The target was an FeS cluster biogenesis domain-containing protein from Listeria.

Target sequence: MYIRFTESAKNRLQALRSNLAGQLHLYYDTEGCSCENSGIFTLRLVEAKTAEDNEIDSNIGPVLIKRWTEIFLEEALIIDYDDTAKTMILKSDGQYYNRNLLLVTDKDEVISCPIS

Starting nanobody, numbered sequentially along the chain: QVKLQQSGGGLVQPGGSLRLSCAASESLANINNSGWYRQAPGNQRELVATINRGGRIYYADSVKGRFTISRDNAKNTVYLQMNNLEPGDTAVYYCNLIILLSSYGMIHYWGQGTQVTVSS

All structures and effects on binding were computed rather than measured, with each outcome reflecting how a structure prediction model judged the interface.

The first round made Ile107Leu and Tyr109Phe in the nanobody's CDR3 loop, and the variant ranked about level with the starting design. Ile107 had only grazed target Asn37 and Ser38, and leucine grazed Asn37. Neither aromatic residue at 109 kept a steady contact. These conservative changes apparently had little to gain or lose, and the starting design was kept.

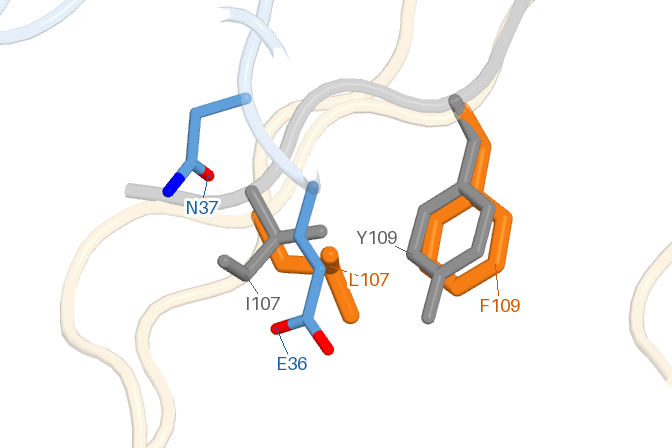
Ile107Leu and Tyr109Phe near target Glu36 and Asn37, with the old binder laid onto the new pose, old side chains in gray, new ones in orange and target residues in blue. Only one of the repeated predictions is pictured each time, with dashes for its possible hydrogen bonds; the discussion ignores those that don't recur across predictions.

Asn33His, in CDR1, came next and ranked far lower. Asn33 had hydrogen-bonded to the backbone of target Ile71 and rested against Phe72, both in a helix. With histidine, the nanobody could not be placed confidently. The larger ring may have been unable to reproduce the amide's bonding geometry so close to the helix. Asparagine stayed.

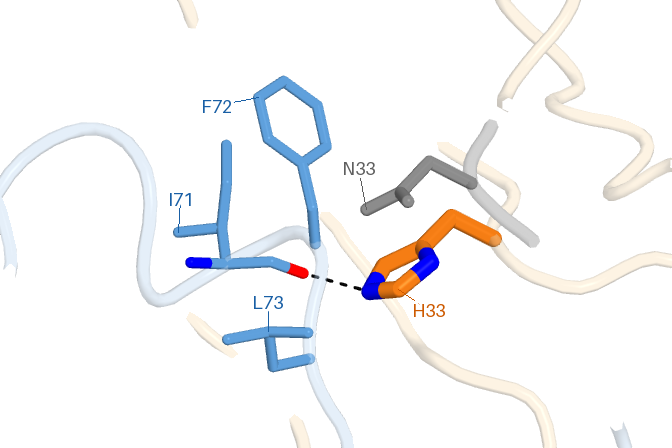
Asn33His beside target Ile71, Phe72 and Leu73.

The third round paired Asn32Glu in CDR1 with His108Met in CDR3, and predicted affinity was far lower. Asn32 had hydrogen-bonded to the backbone of target Phe72. His108 had hydrogen-bonded to target Tyr28, lain against Asn37 and Ser38, and paired its backbone with that of Asn37. Neither new side chain normally donates a hydrogen bond, so either could have been responsible, but no reliable complex emerged to examine. Both were discarded.

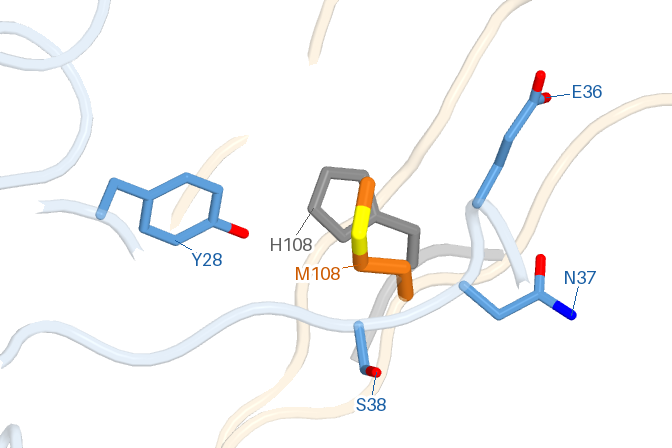
His108Met near target Tyr28, Glu36, Asn37 and Ser38, with the variant laid onto the earlier design's pose.

With Tyr58Arg in CDR2, the design ranked lower. The tyrosine had lain against target Ile71, whereas arginine only brushed target Glu75. Elsewhere, binder Asn33 lost its contact with Phe72, Asn52 its contact with Ile71, and His108 its backbone bond to Asn37. A positive charge near a glutamate seemed a poor exchange for a ring covering a hydrophobic side chain, and tyrosine was retained.

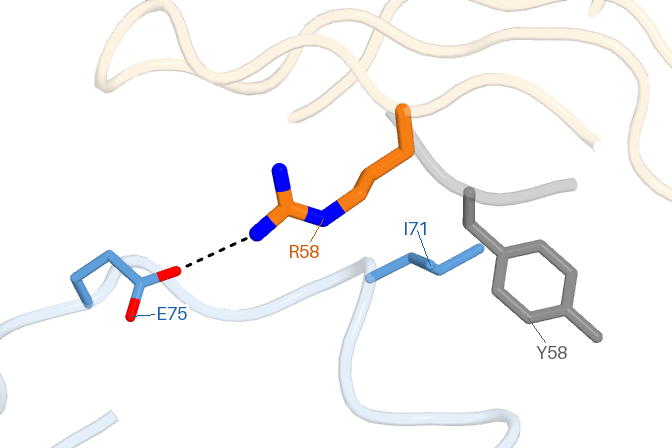
Tyr58Arg with target Ile71 and Glu75.

Gly105Asn and Tyr109Asp, both in CDR3, together ranked far lower and were dropped. Gly105 had made glancing contact with target Gly39, Ile40 and Tyr97, while Tyr109 had no lasting partner. The variant's placement was uncertain. A side chain at 105 might have crowded a close approach between the chains, or aspartate at 109 might have unsettled the loop, but the two effects could not be separated.

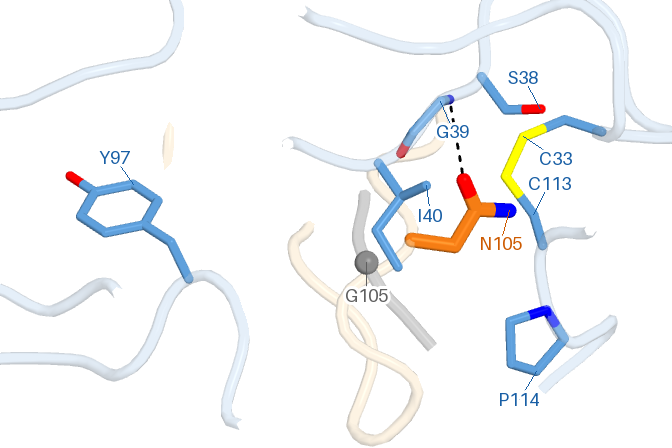
Gly105Asn among target Ser38, Gly39, Ile40, Tyr97 and Pro114.

In the sixth round, Ser102Asp in CDR3 left predicted affinity essentially unchanged. Serine had skimmed target Tyr96 and Arg99, and aspartate did likewise while also grazing Tyr97. Despite the nearby arginine, no salt bridge appeared, which may explain why the charge brought no benefit. The mutation was not adopted.

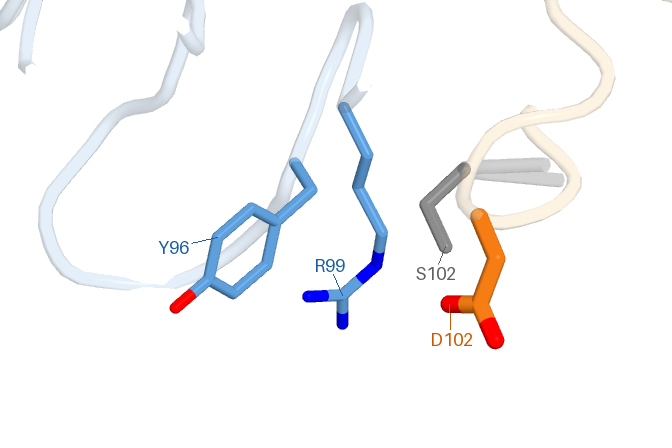
Ser102Asp near target Tyr96 and Arg99.

Ile98Pro, near the beginning of CDR3, ranked far lower. Isoleucine had leaned on target Phe72, and the proline variant had no dependable binding pose. Proline restricts the backbone and removes its amide hydrogen, so a distorted base for the loop was a plausible cause. The starting sequence remained the best design so far.

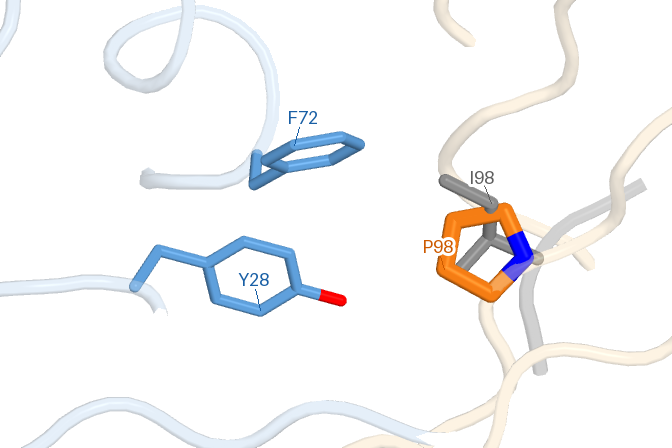
Ile98Pro beside target Tyr28 and Phe72.

The eighth round combined Asn32Lys with Tyr109Trp, and predicted affinity was lower. Binder position 32 exchanged its hydrogen bond to the backbone of target Phe72 for one to Tyr97, while Trp109 only just reached target Asn37. Binder Tyr104 gained a contact with target Pro114, but Asn33 lost its bond to the Ile71 backbone. The new contacts apparently did not make up for CDR1's looser hold on the helix, although neither mutation could be blamed alone. Neither was kept.

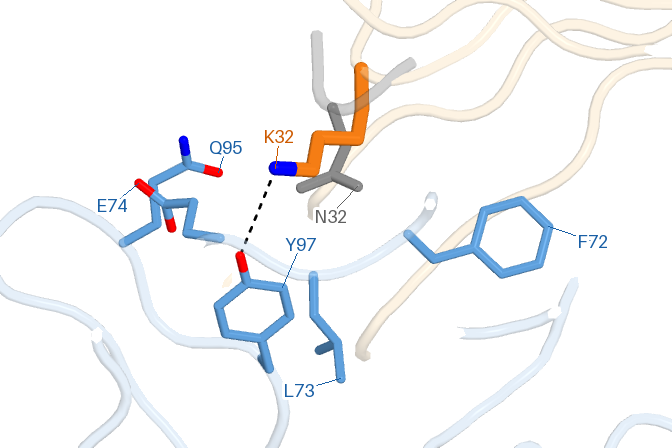
Asn32Lys with target Phe72, Leu73, Glu74, Gln95 and Tyr97.

His108Ala on its own ranked far lower and was rejected. Alanine removed the ring from a residue that had hydrogen-bonded to target Tyr28 and nestled against Asn37 and Ser38, and the complex could no longer be modelled with confidence. Because alanine could in principle still make the backbone bond to Asn37, the result suggested that the histidine side chain itself mattered.

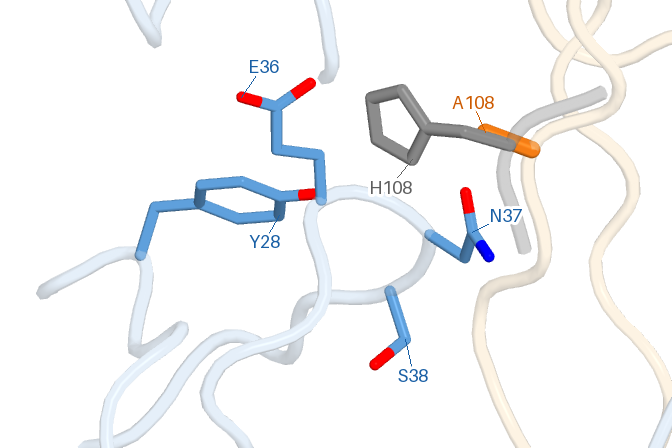
His108Ala near target Tyr28, Glu36, Asn37 and Ser38, with the variant superimposed on the earlier design's pose.

Tyr104Ala, in CDR3, ranked about the same as the best design so far. Tyrosine had made only a faint contact with target Ile40, and alanine made no consistent one. For all its size, the ring appeared to contribute little to recognition. The change was not carried forward.

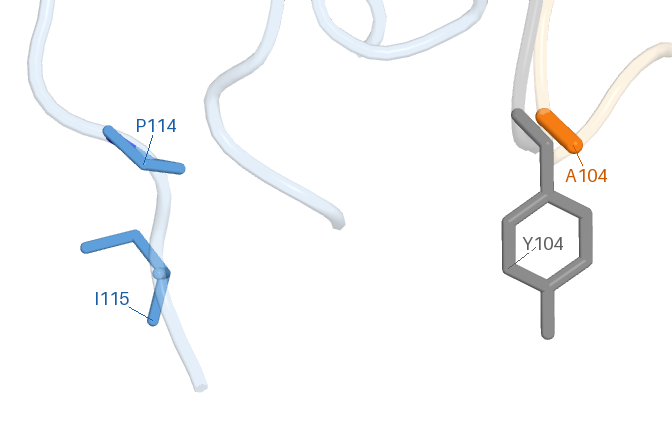
Tyr104Ala near target Pro114 and Ile115.

The eleventh round introduced Asn33Phe and Ser102Leu, for a far lower predicted affinity. Phenylalanine could not supply asparagine's side-chain hydrogen bond to the backbone of target Ile71, and it needed more room beside Phe72. Ser102 had merely skimmed target Tyr96 and Arg99. The variant had no trustworthy pose, but the earlier histidine result made position 33 the likelier cause, without clearing the leucine. Both were set aside.

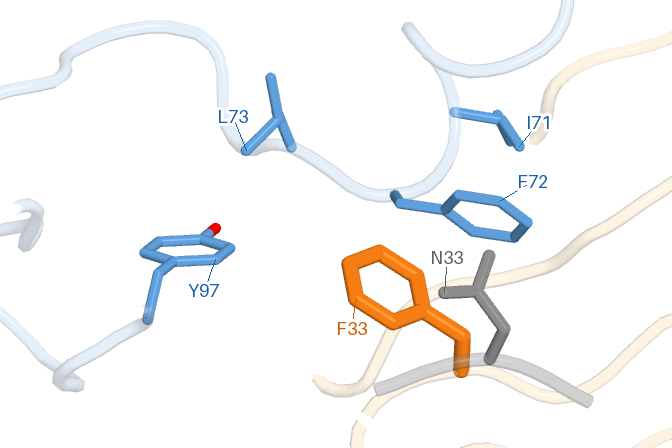
Asn33Phe beside target Ile71, Phe72, Leu73 and Tyr97.

Ser103Gly and Tyr104Lys, neighbours in CDR3, together ranked higher. Ser103 had lacked a steady partner, but Gly103 formed backbone-to-backbone hydrogen bonds with Tyr96 and Arg99 in a target loop. Lys104 lay against target Pro114, replacing tyrosine's faint contact with Ile40. Glycine can adopt backbone angles that are difficult for other residues, which probably let the two loops meet, while lysine's long hydrocarbon stem suits a proline ring. This round alone could not divide the credit. The double mutant became the best design so far.

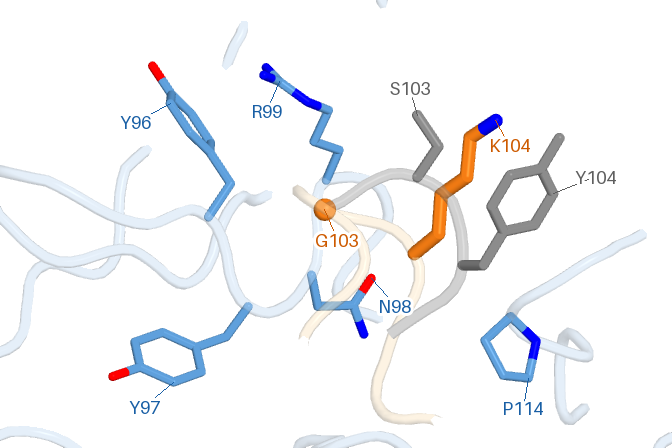
Ser103Gly and Tyr104Lys with target Tyr96, Tyr97, Asn98, Arg99 and Pro114, the old binder laid onto the new pose.

Adding Ile31Lys in CDR1 and Met106Phe in CDR3 gave a higher predicted affinity. Position 31 made no lasting contact before or after. Met106 had sat among target Tyr28, Phe41, Phe72 and Tyr97, its backbone hydrogen-bonded to that of Gly39. Phenylalanine preserved all of this and also pressed against Gly39. Elsewhere, binder Gly105 gained a backbone bond to target Tyr97, and binder Arg56 settled against Ile71. A rigid ring plausibly filled the aromatic pocket better than a flexible methionine, though its effect was not isolated from that of Lys31. Both were carried forward.

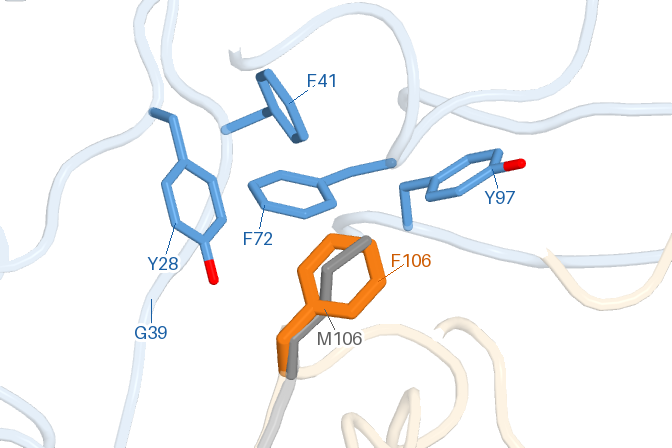
Met106Phe among target Tyr28, Gly39, Phe41, Phe72 and Tyr97.

In the fourteenth round, Tyr58Ser with Ile98Arg ranked far lower. Tyr58 by then covered both Trp68 and Ile71 of the target, and Ile98 still met Phe72. No convincing arrangement was found for the variant. Serine would have left hydrophobic surface uncovered, and arginine would have brought a long, charged side chain toward an aromatic patch. Either could account for the loss, and neither was retained.

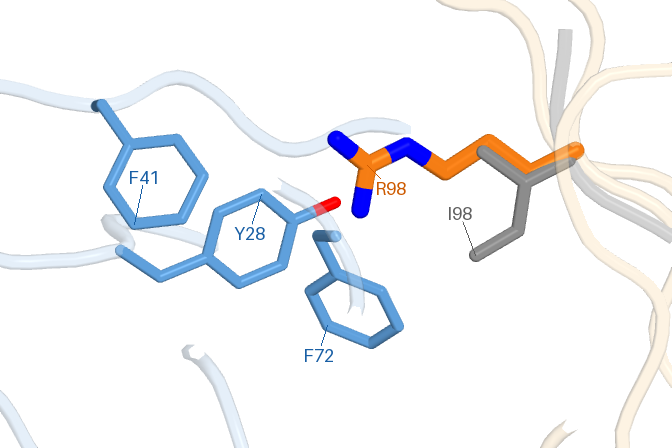
Ile98Arg near target Tyr28, Phe41 and Phe72, with the variant laid onto the earlier design's pose.

Asn32Leu and His108Phe followed, and predicted affinity was again far lower. Both exchanged polar side chains for nonpolar ones, unable to replace the hydrogen bonds from Asn32 to the target's Phe72 backbone and from His108 to its Tyr28. That loss was a reasonable explanation, but with two changes and an unresolved pose it remained an inference. The pair was discarded.

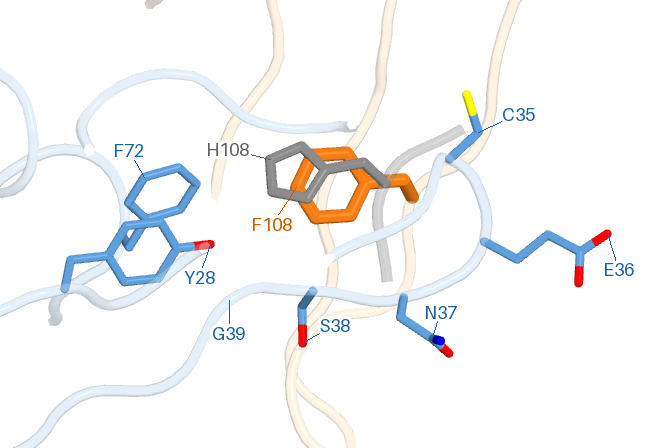
His108Phe with target Tyr28, Asn37, Ser38, Gly39 and Phe72.

Ile98Ala ranked higher than the best design so far and took its place. Where isoleucine had rested firmly on target Phe72, alanine scarcely reached it, and binder His108 now lay against that ring. Binder Asn32 moved its hydrogen bond from the Phe72 backbone to target Gln95, and Phe106 gave up its packing against Gly39 while keeping the backbone bond. The smaller residue may have allowed its neighbours to settle more favorably. This also suggested that proline's cost at 98 had come from something other than the missing isoleucine contact.

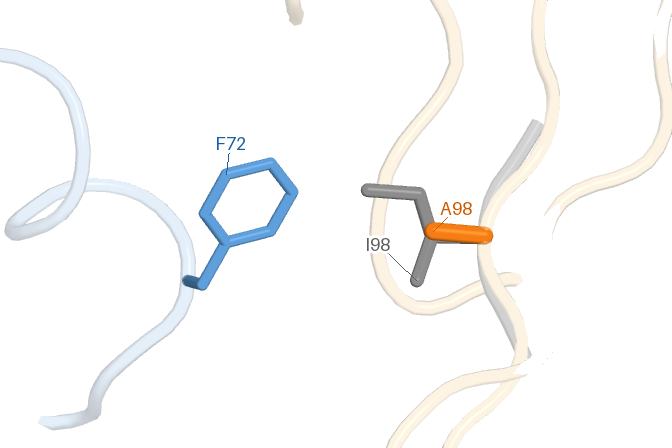
Ile98Ala beside target Phe72.

Gly103Ser restored the starting residue at that position, and the design ranked lower. The backbone bonds to target Tyr96 and Arg99 disappeared, leaving serine without a steady contact, and binder Gly105 lost its bond to Tyr97. A new contact between binder Trp110 and target Glu36 did not compensate. Since Lys104 was still present, this round isolated the value of glycine, probably as a means of backbone pairing. Gly103 was kept.

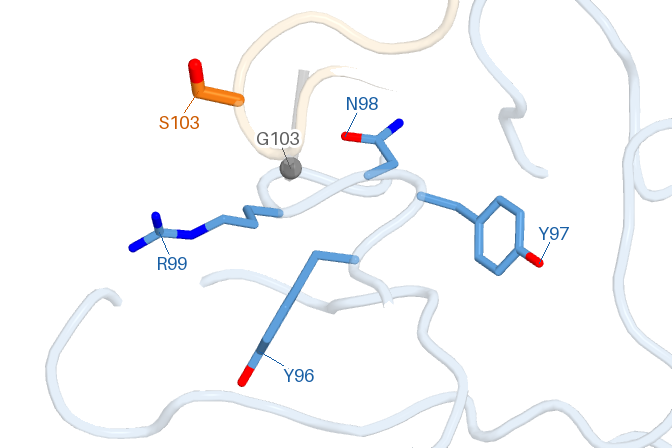
Gly103Ser with target Tyr96, Tyr97, Asn98 and Arg99.

With Arg53His in CDR2, predicted affinity stayed about the same. In the starting complex, Arg53 had lain against target Glu74 and hydrogen-bonded to Gln95, but by this stage it only brushed Gln95. Histidine touched both lightly. The position seemed to have become peripheral, and arginine remained.

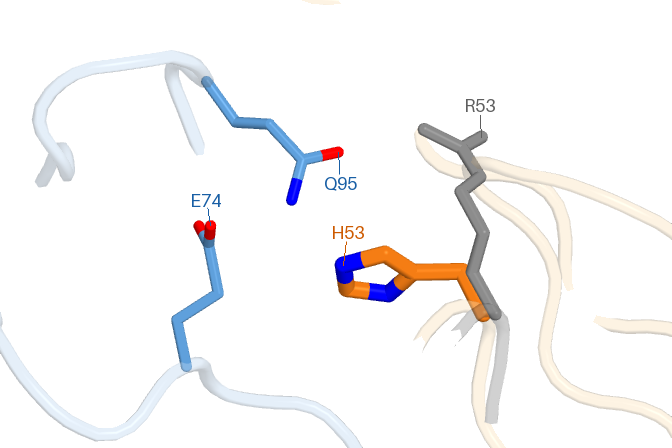
Arg53His near target Glu74 and Gln95.

The best design overall came from the sixteenth round and carried Ile31Lys, Ile98Ala, Ser103Gly, Tyr104Lys and Met106Phe. It ranked far higher than the starting nanobody, and its interface was predicted with confidence.

Final sequence: QVKLQQSGGGLVQPGGSLRLSCAASESLANKNNSGWYRQAPGNQRELVATINRGGRIYYADSVKGRFTISRDNAKNTVYLQMNNLEPGDTAVYYCNLAILLSGKGFIHYWGQGTQVTVSS

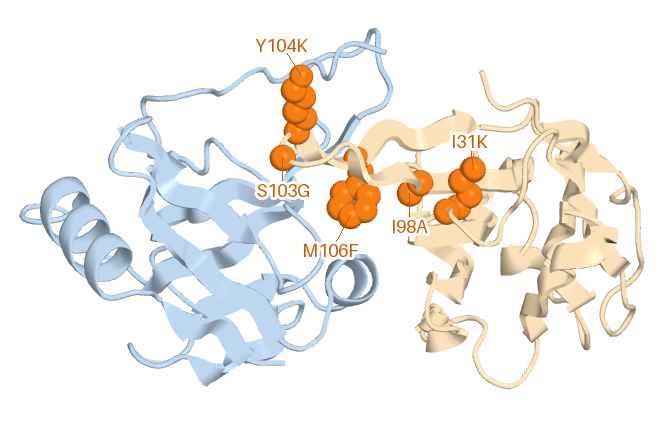
The whole final complex, with the target in pale blue, the binder in pale orange and the side chains that differ from the start as orange spheres.

Taken together, the predictions favored a binder that filled the target's aromatic pocket of Tyr28, Phe41, Phe72 and Tyr97 with a large hydrophobic residue at 106, phenylalanine in the best design. Around it, they favored a CDR3 able to pair backbone with backbone: Gly103 with target Tyr96 and Arg99, Gly105 with Tyr97, Phe106 with Gly39, and His108 with Asn37. Histidine at 108 also offered a polar ring that bonded to target Tyr28, and Leu100 covered target Gln95 and Tyr97. At binder position 98, a small alanine was preferred to isoleucine.

Along the target's helix, the predictions favored a compact amide at 33 to bond with the Ile71 backbone, and tyrosine at 58 over Trp68 and Ile71. Binder Leu47, Thr50 and Asn52 completed that surface and Arg56 formed a salt bridge with target Glu75, though none of these was varied. Asparagine remained the safest choice at 32, where replacements were tried only alongside other mutations.

The changes to avoid, by these predictions, were bulky rings at 33, loss of Tyr58 or His108, proline and possibly arginine at 98, serine in place of Gly103, and perhaps a side chain at 105. The substitutions tried singly at the lightly engaged positions 53, 102 and 104, like the conservative pair at 107 and 109, made little difference to predicted affinity.